# Mutating a minibinder against a Streptosporangiaceae crystallin domain protein

The target is a Streptomyces killer toxin-like beta/gamma crystallin domain-containing protein from Streptosporangiaceae.

Target sequence: MKLAFPKVLTASAVALAALVTFTATPAHAIVKVGCNDTNYLWINNNQGQDDHCFAQAGSVGVAIYGVEYIGAGNNNVAITYIDDLGGPEVGMLLGRGDYWVYDRPGHDWIHKITRIRIL

Starting binder, 69 residues: REVPPNITPEDFSPALLRAIRDEVARHKAENRSDRGIAKKLAAPVREHGLPAHAMMPAMQLYRKLRAEQ

Folding the sequences together gives this model.
């Protein structure tokens, strides 16, 4: 007898297993939506010029470059990103109302967001 | 759990609207790219009493005013 979803039920309790599960299949209901509601997850890139908004729980792989702002809106979110070109994928957690904005000299933006999850 | 109300520029105080317009004018006078504009708008949004998610309509208003020139 096998469990139905070995990738879903991680024997490890660490959140990293959940991030791996994000990449398995697009069974999640997360959707890209127009940026017309401040409750959406909002990612702003390209020197303020581009918006990407997402709604509903789920995960999706993305390729969003040069990110200057991430606003969680009314969502708890996990963001997977590469800070500098050639660097490793790392994670960021943002709760409802939280945000990330670049604020360090010499570090002007996230190079690339590679995955997002709305919990 | 209640869903917070949407925020639009109609919710912005005159002082916030002025801060956004000033940033547009400053950027144009200095002929600068919009690199780092998110940081420059985040402070006045917070300072004028709006939650962080007001940044989306603030940025959208900034871009609209930039394009009207």
């Amino acid at each position: 007898m096998k469990l139905a979803f070995p990738k879903v039920l991680t024997a490890s309790a660490v959140a990293l297993a959940a991030l791996v599960t994000f990449t398995a299949t697009p069974a999640h209901a997360i959707v890209k939506v127009g940026c017309n509601d401040t409750n959406y997850l909002w990612i702003n890139n390209n020197q303020g010029q581009d918006d990407h908004c997402f709604a509903q729980a789920g995960s999706v792989g993305v390729a969003i470059y040069g990110v200057e702002y991430i606003g969680a809106g009314n969502n708890n979110v996990a963001i997977t990103y590469i800070d500098d070109l050639g660097g490793p994928e790392v994670g960021m957690l943002l709760g409802r109302g939280d945000y990330w904005v670049y604020d360090r000299p010499g570090h002007d933006w996230i190079h690339k967001i590679t995955r997002i999850r709305i919990l | 759990r209640e869903v917070p109300p949407n925020i639009t520029p109609e919710d912005f105080s005159p002082a916030l609207l002025r801060a956004i317009r000033d940033e547009v004018a400053r950027h144009k006078a200095e002929n600068r790219s919009d690199r780092g504009i998110a940081k420059k708008l985040a402070a006045p949004v917070r300072e004028h009493g709006l939650p962080a998610h007001a940044m989306m309509p603030a940025m959208q208003l900034y871009r609209k005013l930039r394009a009207e020139q």

The site consists of strands bearing the target's aromatic W42, Y69 and Y99 and acidic D51 and E68, bordered by loops that include C35 to N39 and Q47. The starting binder lays helix 3 across it, with further contacts from helix 2, the loop before that helix, and the N-terminal loop. All structures and binding effects here are model predictions, and experiments might show something different.

1. The variant carrying I37L, R46E, M55F and M56D is predicted to bind far worse than the starting design, our first incumbent. Originally, binder M55 rests on target W42 and Y69, and binder M56 lies among target C35, D37, T38, W42 and C53; the two helix 2 positions hardly reach the target. The variant cannot be placed reliably. Putting aspartate against a partly nonpolar patch beside target D37 is a plausible cost, though the four mutations cannot be separated.

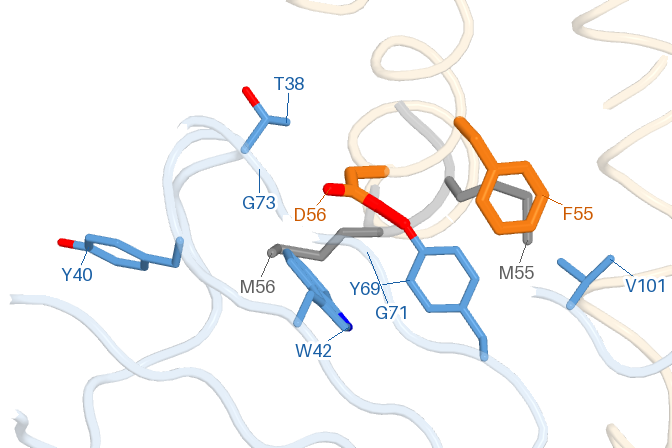
Binder M56D and M55F with target T38, Y40, W42 and Y69, showing old side chains in gray, new ones in orange and target residues in blue. The close-ups each come from a single predicted structure, whose polar contacts are dashed; a bond that most other predictions lack is treated as absent in the text.

2. With A38E alone, in helix 2, predicted binding is weaker. The glutamate lies against target E68 and Y69, as the alanine does, but brings its negative charge close to that of E68, so repulsion is the likely explanation. Binder D34 and R35 also each lose a contact with target Q47.

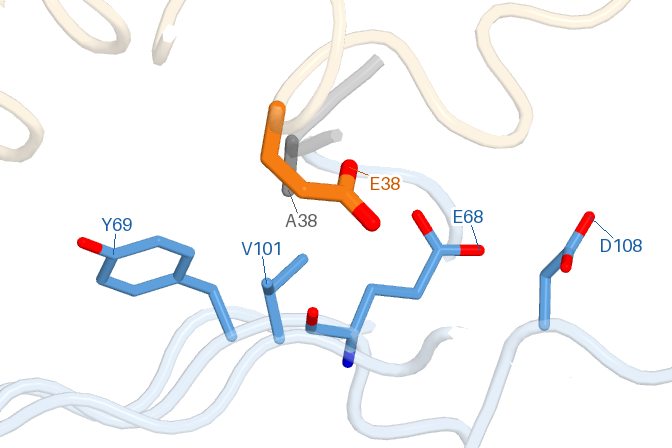
Binder A38E beside target E68, Y69, V101 and D108.

3. Combining R1Y, V3T, P4G and A38F makes predicted binding much weaker. Binder F38 keeps the alanine's neighbours and also reaches target W42, N44 and G48, while binder residue 1 moves from target R96 to N39 and Y40. However, the backbone hydrogen bonds from binder R35 and G36 to target Q47 and E68 disappear. The ring may crowd the interface, or glycine may loosen the N-terminal loop, but neither is tested alone.

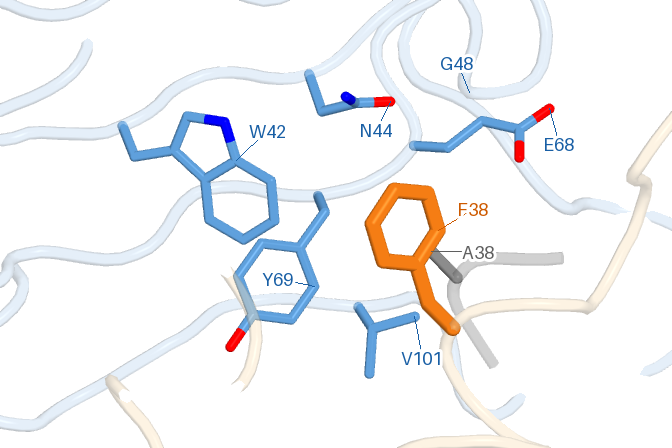
Binder A38F among target W42, N44, G48, E68 and Y69.

4. The single mutation M56I, in helix 3, gives a design predicted to bind far worse. The methionine fits between the target's C35, D37 and T38 on the loop and W42 and C53 on the strands; with isoleucine, no dependable binding arrangement emerges. Both side chains are hydrophobic, so shape probably matters: a long, flexible chain can settle where a shorter, beta-branched one cannot.

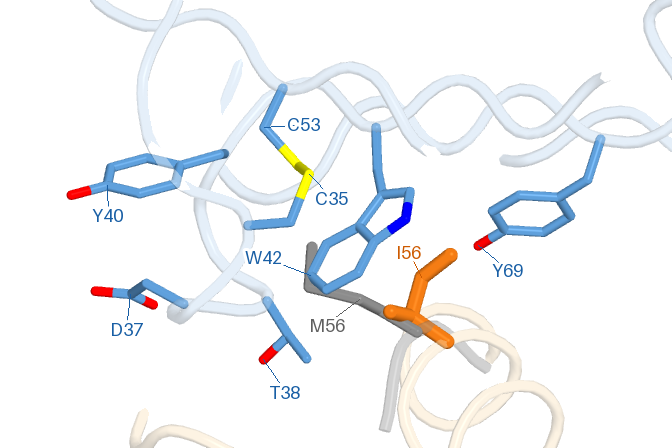
Binder M56I with target C35, D37, T38, W42 and C53.

5. The A38Q variant is predicted to bind better and becomes the incumbent. Glutamine retains the packing against target E68 and Y69 and adds hydrogen bonds to target N44 and E68. Binder R35 gains a salt bridge to E68, although its loop gives up two backbone hydrogen bonds. Glutamine is nearly the same shape as glutamate, so its advantage probably lies in a neutral amide that can donate a hydrogen bond to the target's carboxylate.

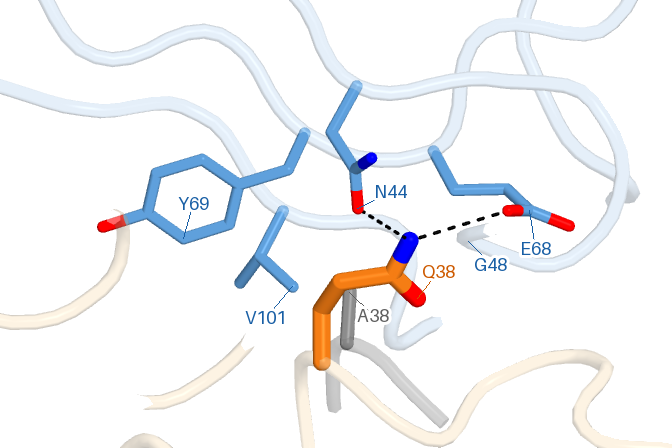
Binder A38Q near target N44, E68 and Y69.

6. R1Q leaves predicted binding about the same and is not kept. In this background, neither arginine nor glutamine at the binder's N-terminus holds a lasting contact with the target, so there appears to be little to gain or lose.

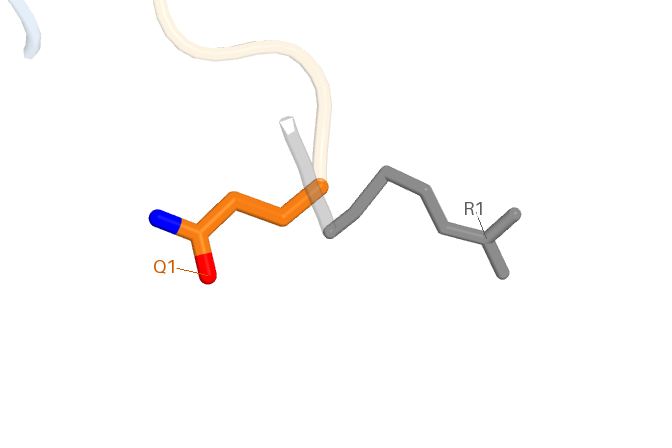
Binder R1Q, with no target residue near enough to draw.

7. Predicted binding is far weaker with S33L, R35W, Q38N and M56W. In the incumbent, binder R35 and Q38 both engage target E68, and binder M56 sits against target W42 and its neighbours. The variant's placement is too uncertain to read contacts from. Removing the positive charge, shortening the amide and replacing methionine with a bulky indole could each contribute.

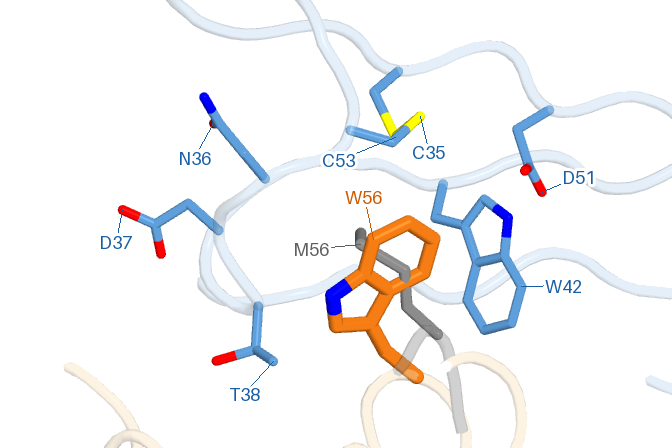
Binder M56W with target C35, D37, W42, D51 and C53.

8. S33I, D34Q, K39R and A52L together yield a variant predicted to bind much worse. In helix 2, binder R39 keeps the lysine's contact with target D103 and adds a hydrogen bond to the backbone of target Y102. Binder I33 meets target Q47, and binder L52 stays on target Y99. Meanwhile, binder R35 and Q38 lose their packing against target E68, and binder M56 loses target C53. Gains at the edge may come at the expense of the central fit.

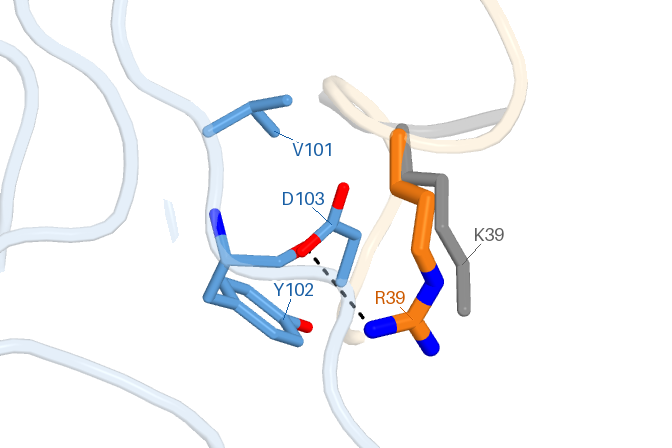
Binder K39R alongside target V101, Y102 and D103.

9. The set P4E, K39N, A52R and M56F greatly weakens predicted binding. The first three replace binder residues that lie against target N74, D103 and Y99, respectively, and the new complex is too uncertain to show what becomes of those contacts. A rigid ring at binder position 56 is a reasonable suspect, given the isoleucine result, but it is one change among four.

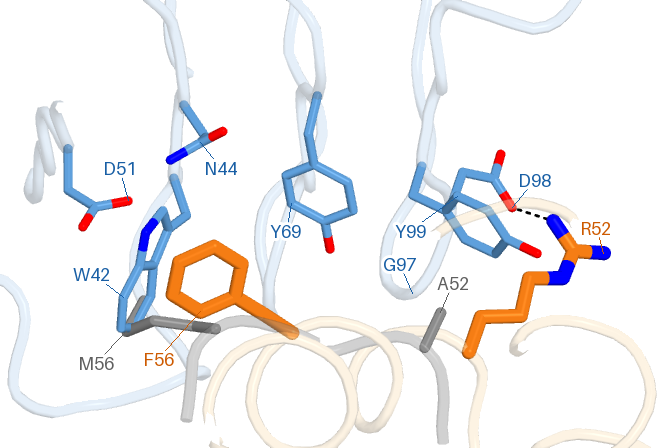
Binder M56F and A52R with target W42, D51, Y69 and Y99.

10. With P4A, predicted binding is essentially unchanged, and the incumbent stays. Alanine loses the proline's packing against target N74 but preserves the backbone hydrogen bond to target N39, and the backbone of binder E2 gains one to N74. This stretch of loop seems to attach mainly through its main chain.

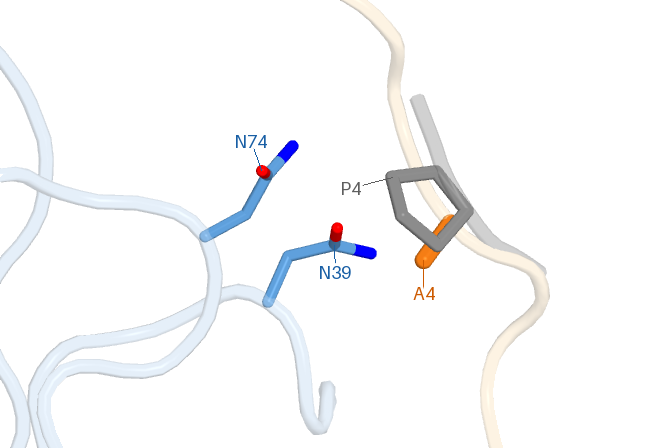
Binder P4A next to target N39 and N74.

11. The variant with V3P, P4K, I7L and H53R is predicted to bind better, and all four mutations join A38Q in the incumbent. In helix 3, binder R53 touches target T38 as the histidine does and adds a hydrogen bond to it. Binder K4 and L7 preserve the backbone bonds to target N39 and T38, binder P3 remains marginal, and binder E2 gains a backbone bond to target N74. The arginine's extra reach is an attractive explanation, but no variant isolates it.

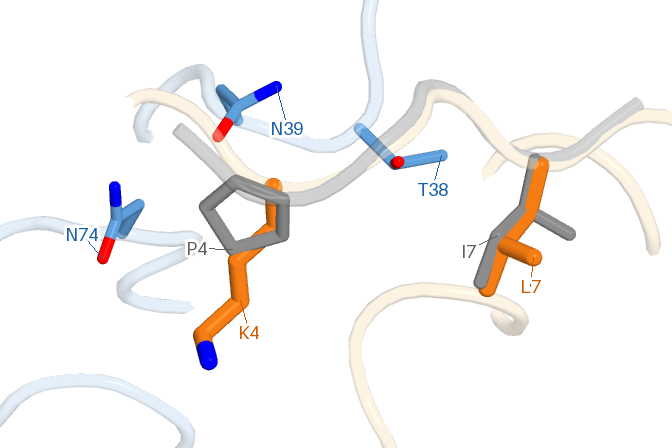
Binder P4K and I7L with target T38, N39 and N74.

12. K4M, L7A, D34G and M59S give weaker predicted binding than the new incumbent. Binder positions 4 and 7 keep their backbone bonds, but G34 only grazes target Q47, and in helix 3 the small S59 retains target W42 while losing G48. The hydrogen bonds from binder Q38 to target E68 and from binder R53 to target T38 also vanish, suggesting that the mutations disturb the fit beyond their own positions.

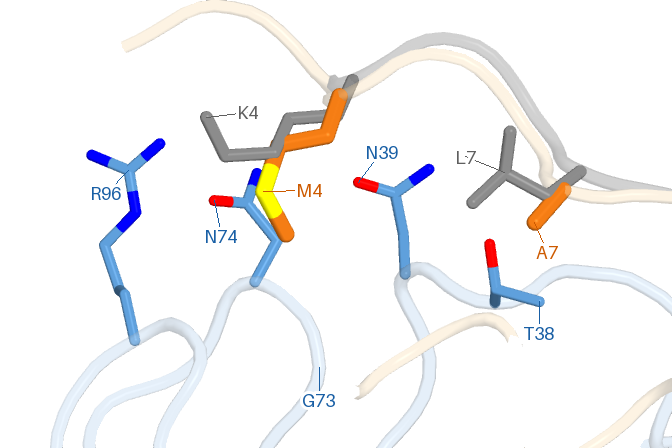
Binder K4M and L7A near target T38, N39, G73 and N74.

13. R1Q, made on the current incumbent, leaves predicted binding roughly level and is not carried forward. Here binder R1 lies against target R96, placing two positive charges together. Glutamine keeps the contact without the charge, while binder R35 loses its packing on target E68. The repulsion may be mild at a chain end, or small effects may cancel.

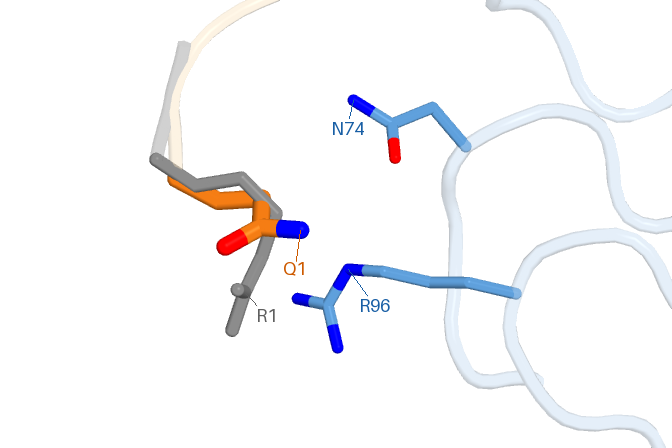
Binder R1Q with target N74 and R96.

14. With E2F, R35K, R53K and M56F, the design is predicted to bind far worse. The lysines preserve charge but lack the guanidinium groups of binder R35 and R53, the partners of target E68 and T38. No trustworthy bound structure emerges, as with every earlier replacement of binder M56. That pattern points to the phenylalanine without clearing the other mutations.

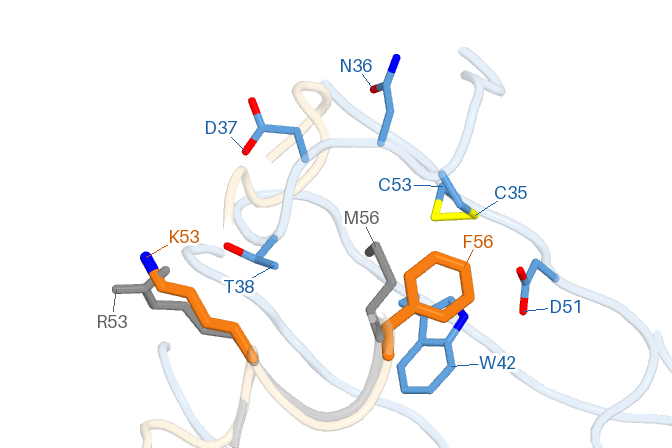
Binder M56F and R53K, laid onto the earlier design's pose, with target C35, D37, T38, W42 and C53.

15. Predicted binding is weaker for E2R, K4M, A52T and M59F. The first three positions keep their contacts, and binder F59 adds target N44 to the methionine's W42 and G48. However, binder Q38 loses both its hydrogen bond and its packing with target E68, and binder M55 comes off target W42. The ring may displace these neighbours, although the combined variant cannot establish that.

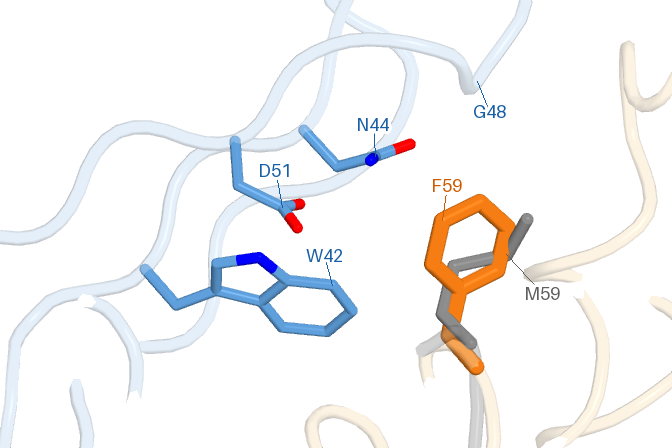
Binder M59F against target W42, N44, G48 and D51.

16. A variant bearing G36A, Q38K, R53W and Q60D is predicted to bind much worse. It replaces three hydrogen-bonding binder residues: Q38, paired with target N44 and E68; R53, with target T38; and Q60, with the backbone of target C35. Lysine might seem a natural partner for E68, but without a reliable model of this complex, contacts cannot tell us which change is responsible.

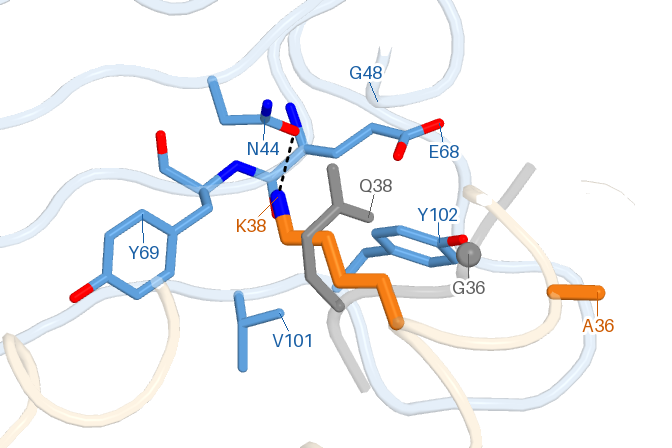
Binder Q38K and G36A with target N44, E68, Y69 and Y102.

The best design is variant 11, which carries V3P, P4K, I7L, A38Q and H53R. It is predicted to bind far better than the start, and its interface is modelled with confidence.

Final sequence: REPKPNLTPEDFSPALLRAIRDEVARHKAENRSDRGIQKKLAAPVREHGLPARAMMPAMQLYRKLRAEQ

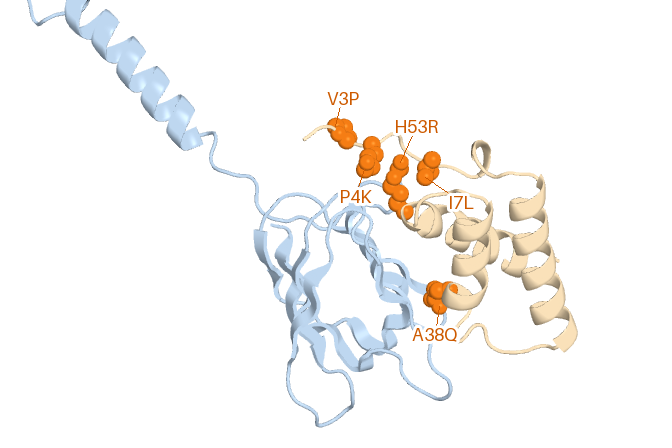
The whole final complex, with the target pale blue, the binder pale orange and side chains that differ from the start as orange spheres.

The predictions favor a binder whose helix 3 places flexible, nonpolar side chains, M55, M56 and M59, around target W42. The case is clearest for M56, where even isoleucine is very costly. Beside this patch, they favor a neutral hydrogen-bonding glutamine at binder position 38 for target N44 and E68, with binder R35 supplying a positive partner for E68.

Around the edge, the favored design pairs binder K39 and R63 with target D103 and D51, and hydrogen-bonds binder R53 and Q60 to target T38 and the C35 backbone, though these contributions are not tested singly. The binder's N-terminal loop tolerates more variety, apparently because it holds target T38, N39 and N74 largely through its backbone. The predictions argue against a negative charge beside target E68, against branched, charged or aromatic replacements for binder M56, and against extra contacts gained at the expense of those around target W42 and E68.